Mutations in a nanobody designed against PtpB

The target is the low molecular weight protein-tyrosine-phosphatase PtpB from Macrococcus.

Target sequence: MEVVFVCTGNTCRSPMAESIAKSLNTKHIFSSAGLYAQEGHPVSKHAAAIIEQEGLQPATQSHQFDAVDSEKDLILTMTNSHKLQIKSLYPESNVYTLKEYAMNENGDISDPYGGDFLVYSDTYNELSYYIREMLQKLDR

Starting nanobody (numbered sequentially, not by an antibody scheme): QLQLVESGGGLVQAGGSLRLSCTASGSADVMGWFRQGPGKEREFVAVIQRIGGRTYYVDSVKGRFTISRDNAKNTLYLQMNSLKSEDTAVYYCAAYSKAAGARTYWGKGTRVTVSS

Backbone model:
């Protein structure tokens, strides 16, 4: 399956999600995008440091979510607001929040933007938990 | 609200060792050390998570510094070996707690001076 993780700028949460998923599973194709991203920006400094120190496969540079992404097999958003925006623009898209898909939970993945390294570390733990659960569900 | 109290700073010769401690008034999900050298911005040094004990270090201290924590005592440690003059800074304890308002709390700092 092709799975795309979506946040706002595609420099913090969704690149970490892409990197975690790629490193845990080689059966599926993982990517990330942002609803309001500039193309070709690197992953934020703190996210990049975590990816490197965890020995994960690197995430791609930032990418603006487009019509090609809307047609992927599964769209997993960091927040409910992202999900609603994608549904509004692309009503036929197969979109869920990550928490909803992985665990049937309401809620958003915490936004570490502007935060210190401790905040990014906590967000990484949250993402790692839900992505492991998502992968188990995906392979059923 | 968390209160953090650092100790163990001091003057040490290059190549020497020093151990910092920080006691928190309560449990924290992530704890870490930051430092601020003269005329510089505060920078990340090391972080340790409560669950699983996962650690992260800035490249300049890898192999020389070891972060650890005792969760039963709410205490954070930094063992600093092979100290260099560039390690001279005020070292701050930091703790992040979702239960204490989902924010990072800071200690007042402890000074480390490494002489040549």
């Amino acid at each position: 399956m092709e799975v795309v993780f979506v946040c706002t700028g595609n420099t913090c949460r969704s690149p970490m999600a892409e990197s975690i998923a790629k490193s845990l599973n080689t059966k599926h194709i993982f990517s990330s995008a942002g609803l309001y991203a500039q193309e070709g920006h690197p992953v934020s400094k703190h996210a990049a440091a975590i990816i490197e120190q965890e020995g994960l496969q690197p995430a791609t540079q930032s990418h603006q979510f487009d019509a090609v992404d809307s047609e992927k097999d599964l769209i997993l958003t960091m927040t409910n607001s992202h999900k609603l925006q994608i549904k509004s623009l692309y009503p036929e898209s197969n979109v869920y929040t990550l928490k909803e898909y992985a665990m049937n939970e309401n809620g958003d993945i915490s936004d570490p933007y502007g935060g210190d390294f401790l905040v990014y570390s906590d967000t990484y733990n949250e993402l790692s938990y839900y992505i492991r659960e998502m992968l188990q569900k995906l392979d059923r | 609200q968390l209160q953090l109290v650092e100790s163990g700073g001091g003057l040490v010769q290059a190549g020497g060792s020093l151990r910092l401690s920080c006691t928190a008034s309560g449990s924290a999900d992530v704890m870490g050390w930051f430092r601020q050298g003269p005329g510089k911005e505060r920078e990340f040094v090391a972080v340790i998570q409560r669950i699983g004990g996962r650690t992260y270090y800035v490249d300049s201290v890898k192999g020389r510094f070891t972060i650890s924590r005792d969760n039963a005592k709410n205490t954070l440690y930094l063992q600093m070996n092979s100290l260099k003059s560039e390690d001279t800074a005020v070292y701050y304890c930091a703790a992040y707690s979702k239960a204490a308002g989902a924010r990072t709390y800071w200690g007042k700092g402890t000074r480390v001076t490494v002489s040549s």

All structures and effects on binding described here are model predictions, and none has been measured.

Step 1 applies V30T+Y56I+A94M to the starting nanobody, and predicted affinity falls sharply. Before the change, binder V30 rests against target L118 and D122, and binder A94 also meets L118. Binder Y56 lies against target I50, Q53, E54 and F117 and hydrogen-bonds to E54. Isoleucine has neither its ring nor its hydroxyl, which may matter, but the variant cannot be placed reliably on the target and no mutation can be singled out.

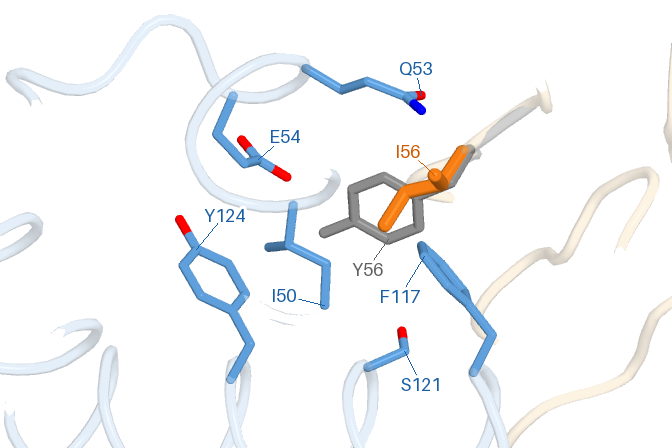
Y56I overlaid on the earlier pose near target I50, Q53, E54 and F117, with the old side chain in gray, the new one in orange and target residues in blue. In every panel, a dashed line is a polar contact in that particular model; some don't hold up in repeat predictions, and the text doesn't count them.

In step 2, Y56K+T104I gives a much poorer predicted binder. Lysine might seem a good partner for target E54, but it gives up the broad face of the tyrosine ring. Isoleucine lacks the hydroxyl of binder T104, which touches and hydrogen-bonds to target D116. Either loss could contribute, though no dependable binding mode emerges to show which.

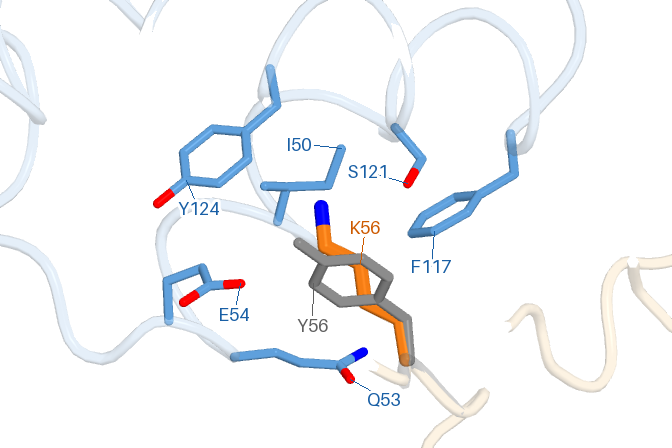
Y56K overlaid on the earlier pose, beside target I50, Q53, E54 and F117.

With V30A+S97E+A100G in step 3, predicted affinity drops steeply, and the position of the nanobody becomes uncertain. Binder S97 and A100 have no persistent target contact to lose. Alanine probably reaches target L118 and D122 less well than valine, and the new glutamate may be unwelcome near an acidic surface. The starting design remains the running best.

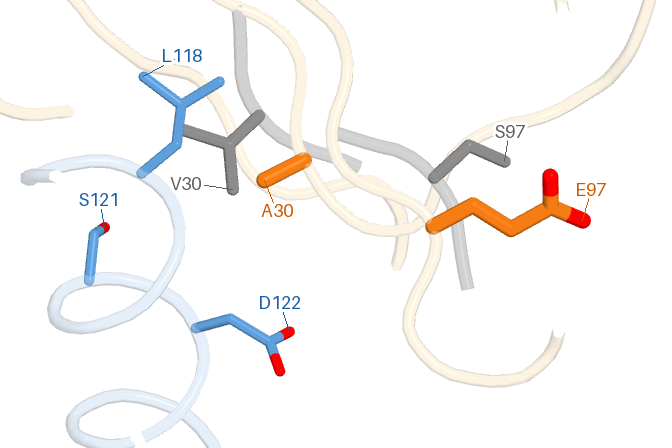
V30A+S97E, shown with target L118, S121 and D122.

Step 4 introduces V30I+K98R+A100L, and predicted affinity rises. Binder I30, one carbon larger than valine, keeps target L118 and D122 and also reaches S121. Where binder K98 forms a salt bridge with target D122 alone, R98 pairs with both D122 and E126, as suits a broad guanidinium group facing acids one helical turn apart. Position 100 makes no lasting contact before or after. Elsewhere, binder F34 gains contact with target D116, and binder Y96 gains a hydrogen bond to target D122. Binder Q49 loses its hydrogen bonding to target S121, and binder A94 leaves target L118. Fuller packing and wider charge pairing plausibly explain the gain, although neither is tested alone. All three mutations are carried forward.

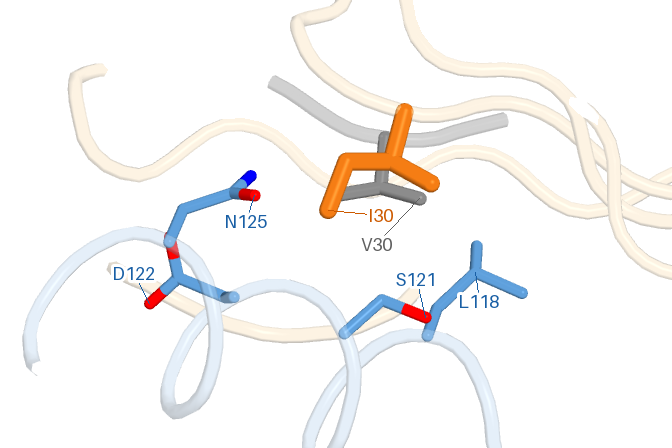
V30I, shown with target L118, S121, D122 and N125.

Adding D29N+A102G in step 5 yields a better predicted binder. Binder D29 has no stable target contact, while N29 just grazes target D122 and N125. Position 102 forms no regular contact with either side chain. The contacts therefore explain little, but removing a negative charge near target D122 may ease repulsion. This variant becomes the running best.

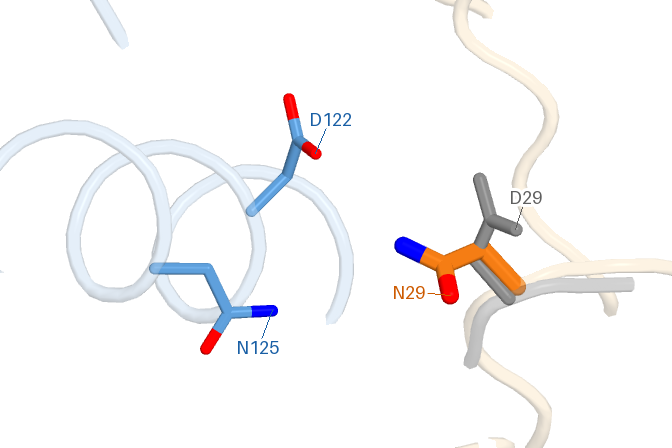
D29N, shown with target D122 and N125.

Step 6 tests R54H+Y56L, and the result is a far poorer predicted binder. The salt bridge from binder R54 to target E54 gives way to a hydrogen bond from histidine. Binder L56 still meets target Q53, E54 and F117, but loses I50 and the hydrogen bond to E54. The backbone hydrogen bond to target Q53 shifts from binder Y57 to D59, binder Q49 settles against target N125, and the contacts that binder F34 and Y96 gained in step 4 disappear. A weaker hold around target E54 is a likely cause.

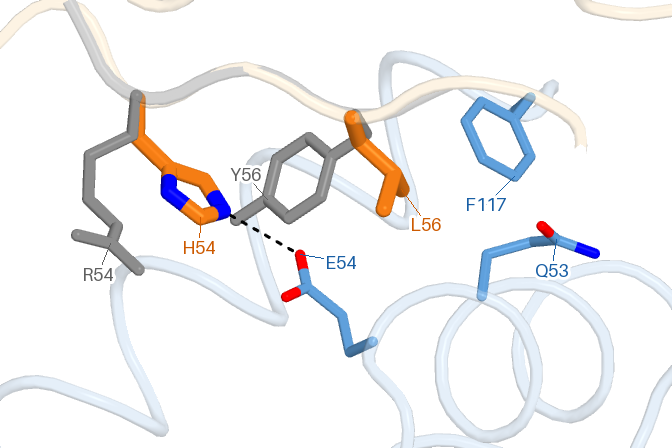
R54H+Y56L near target Q53, E54 and F117, with the old binder overlaid on the new pose.

I30T+R98Y, in step 7, greatly lowers predicted affinity and leaves no trustworthy model of the complex. Threonine is smaller and more polar than the isoleucine that lies against target L118, S121 and D122. Tyrosine carries no charge, so it cannot reproduce the salt bridges from binder R98 to target D122 and E126.

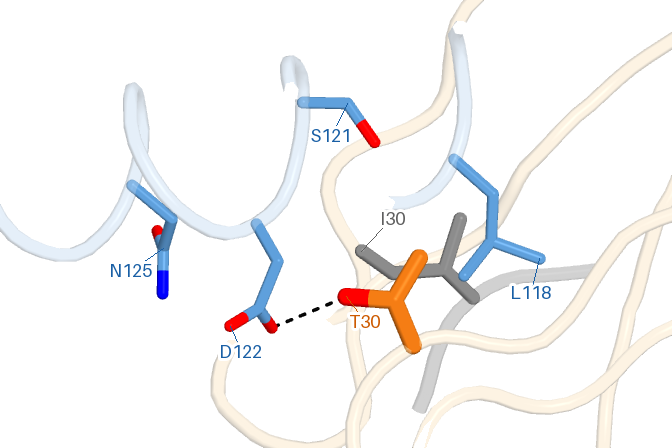
I30T, shown with target L118, S121, D122 and N125.

Step 8 combines M31V+T104M, and predicted affinity falls far below that of the running best. Binder M31 only brushes target L118, whereas binder T104 hydrogen-bonds to target D116. The variant has no well-defined placement, but a long nonpolar methionine seems a poor substitute for a small hydroxyl group beside an aspartate. An effect of M31V on the nanobody's own structure is also possible.

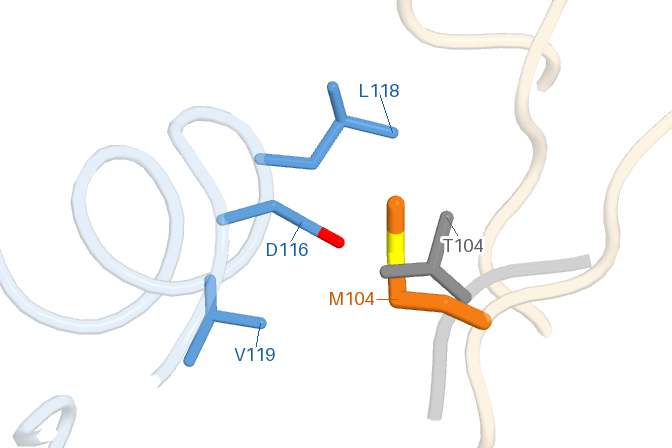
T104M overlaid on the earlier pose, beside target D116, L118 and V119.

In step 9, Y56F+A95G makes a much poorer predicted binder. Binder F56 keeps its ring against target Q53, E54 and F117, but without the hydroxyl it loses the hydrogen bond to E54 and the contact with I50. Binder position 95 remains at the fringe of target L118, and binder T55 gains a backbone hydrogen bond to target Q53. This suggests that the tyrosine hydroxyl matters, although glycine at 95 could also loosen the nanobody's backbone.

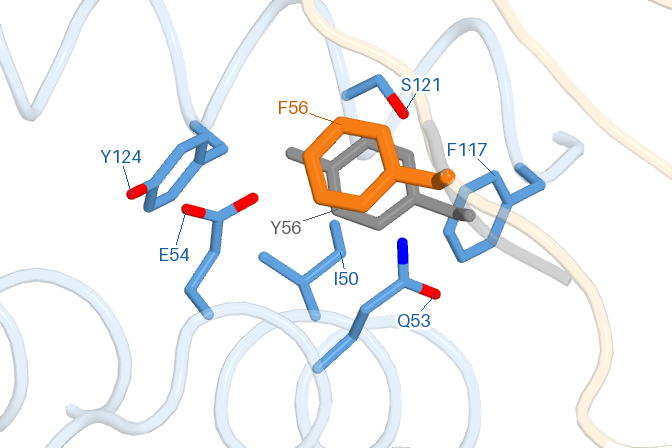
Y56F, shown with target I50, Q53, E54 and F117.

Step 10 brings I30A+Q49S and a large fall in predicted affinity. Both mutations shorten side chains facing the same target helix, where binder I30 covers target L118, S121 and D122 and binder Q49 hydrogen-bonds to target N125. Alanine and serine may fall short of these partners, but the modelled complex is too uncertain to confirm it.

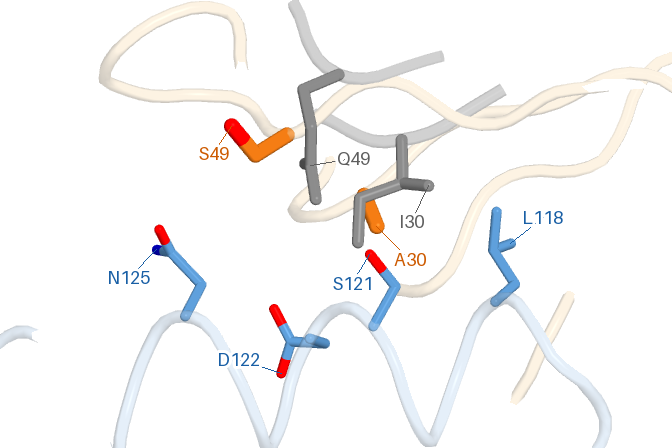
I30A+Q49S, shown with target L118, S121, D122 and N125.

The step 11 variant, I30N+V47I+R98H, is a far poorer predicted binder, with no settled orientation on the target. Asparagine puts a polar amide where isoleucine meets target L118. Histidine is shorter than arginine and mostly neutral, so it is unlikely to bridge target D122 and E126. Enlarging binder V47 might also crowd its contact with target F117 and L118.

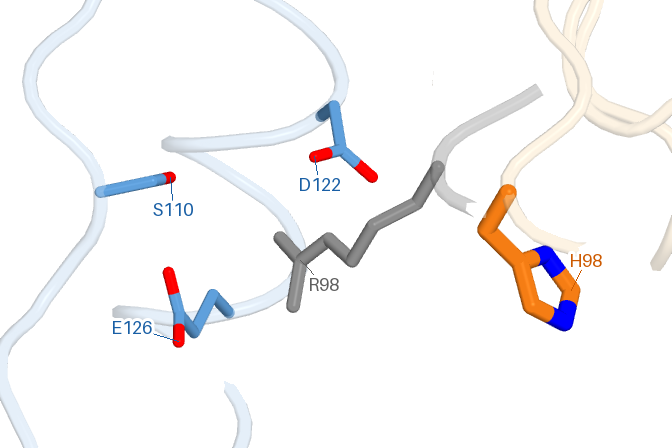
R98H overlaid on the earlier pose, beside target S110, D122 and E126.

With V47Y+T55V+Y56T in step 12, predicted affinity falls heavily. Binder Y47 retains target F117 and L118 and adds S121. Binder T56, however, keeps only target Q53, giving up I50, E54 and F117, and binder position 55 loses its faint contact with Q53. Binder I30 also parts from target L118, and binder F34 from target D116. Binder D59 no longer sits near the like-charged target E52, but this relief apparently cannot offset the lost packing and hydrogen bond.

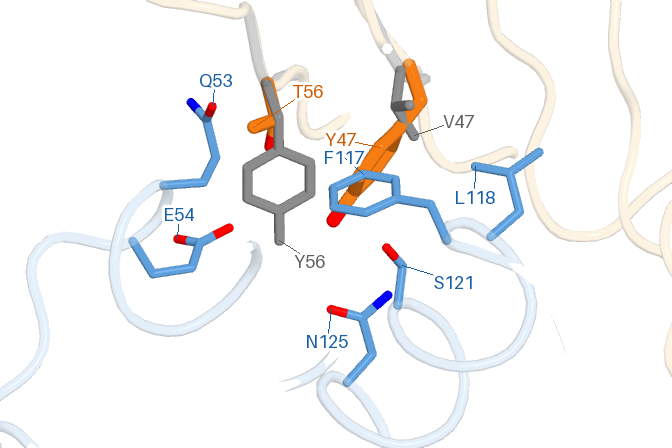
V47Y+Y56T near target Q53, E54, F117, L118 and S121, with the old binder overlaid on the new pose.

Step 13 makes M31W+Q49Y+Y96V, and predicted affinity is much lower. In the running best, binder Y96 lies across target L118, V119 and D122 and hydrogen-bonds to D122. Valine has neither that reach nor a hydroxyl, and the bulky rings at binder positions 31 and 49 may be hard to accommodate. Without a reliable structure, these remain inferences.

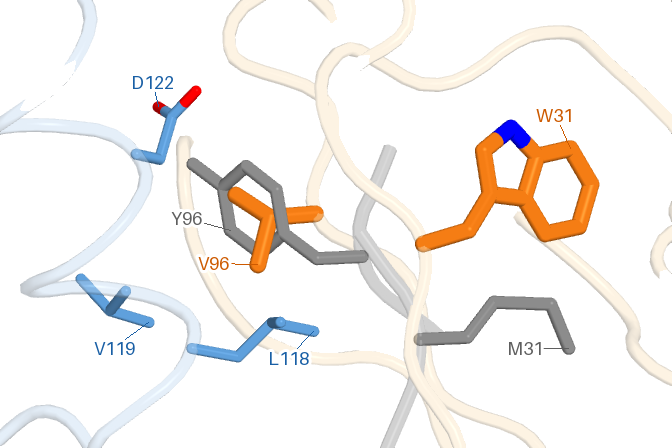
M31W+Y96V, shown with target L118, V119 and D122.

Q49Y+R54G+Y96T, in step 14, also produces a much poorer predicted binder, whose placement is unresolved. Glycine removes the side chain that pairs with target E54, threonine removes the ring lying on target L118 and V119, and tyrosine replaces the amide that bonds to target N125. Any of these could account for the decline.

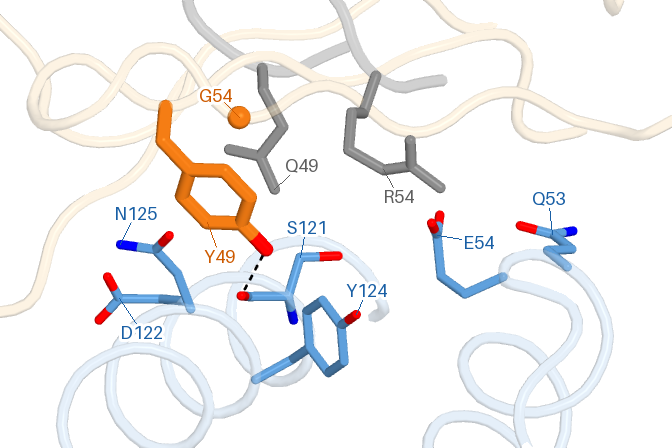
Q49Y+R54G, shown with target Q53, E54, S121 and N125.

In step 15, I30V+T55S+A95H lowers predicted affinity by a wide margin. Back at valine, binder position 30 keeps target L118 and D122 but loses S121, and the hydrogen bond from binder Y96 to target D122 goes too. Binder position 55 loses its marginal contact with target Q53, while binder H95, like alanine, only skims target L118. These changes are consistent with a preference for isoleucine, but seem too small to explain so large a fall.

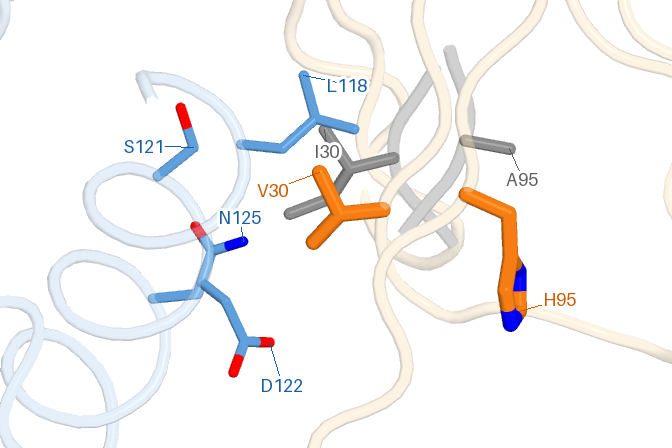
I30V+A95H, shown with target L118, S121, D122 and N125.

Step 16 tries Q49S+L100G, and predicted affinity falls steeply, with no credible bound arrangement. Serine may be too short to keep the hydrogen bond from binder Q49 to target N125. Binder L100 has no sustained target contact, but glycine could make its loop more flexible, so the loss cannot be assigned to Q49S alone.

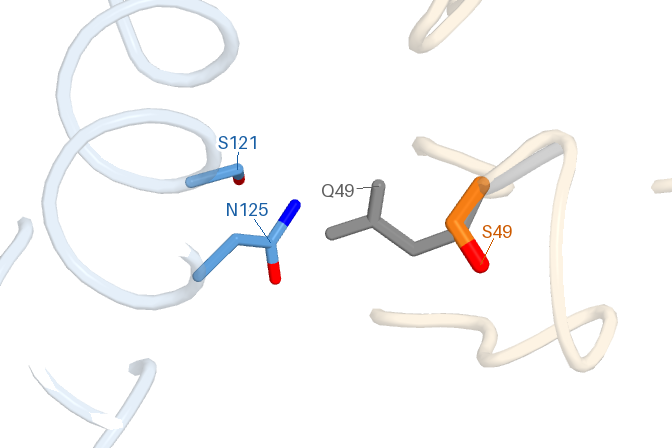
Q49S overlaid on the earlier pose, beside target S121 and N125.

The best design overall is that of step 5, which carries D29N+V30I+K98R+A100L+A102G. It is a far better predicted binder than the starting nanobody, and its interface is modelled with confidence.

Final sequence: QLQLVESGGGLVQAGGSLRLSCTASGSANIMGWFRQGPGKEREFVAVIQRIGGRTYYVDSVKGRFTISRDNAKNTLYLQMNSLKSEDTAVYYCAAYSRALGGRTYWGKGTRVTVSS

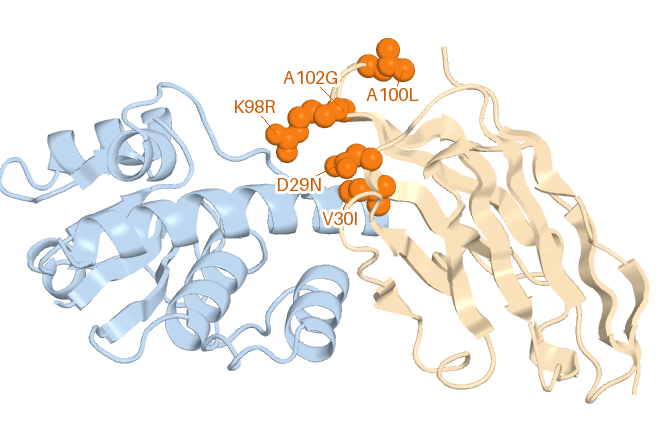
The whole final complex, with the target in pale blue, the binder in pale orange and the side chains that differ from the start as orange spheres.

The predictions favor a binder that covers target F117 and L118 with nonpolar and aromatic side chains, here I30, F34, F44, V47 and Y96. At binder position 30, the best designs carry isoleucine. At binder position 56 they carry tyrosine, whose ring lies between the target helices bearing Q53 and F117 and whose hydroxyl can bond to target E54. Every variant that replaces it fares much worse, even with phenylalanine.

Around this patch the target is largely acidic, and the predictions favor well-placed positive charges and hydrogen-bond donors. Binder R54 pairs with target E54, and binder R98 with target D122 and E126. Binder Y96, T104 and Q49 hydrogen-bond to target D122, D116 and N125, respectively, and a neutral residue at binder position 29 may help. Because every step combines mutations, each preference is an inference. On that basis, the binder changes to avoid are small or polar residues at 30, loss of tyrosine at 56 or 96, loss of positive charge at 54 or 98, a much shorter or bulkier residue at 49, and nonpolar replacements at 104.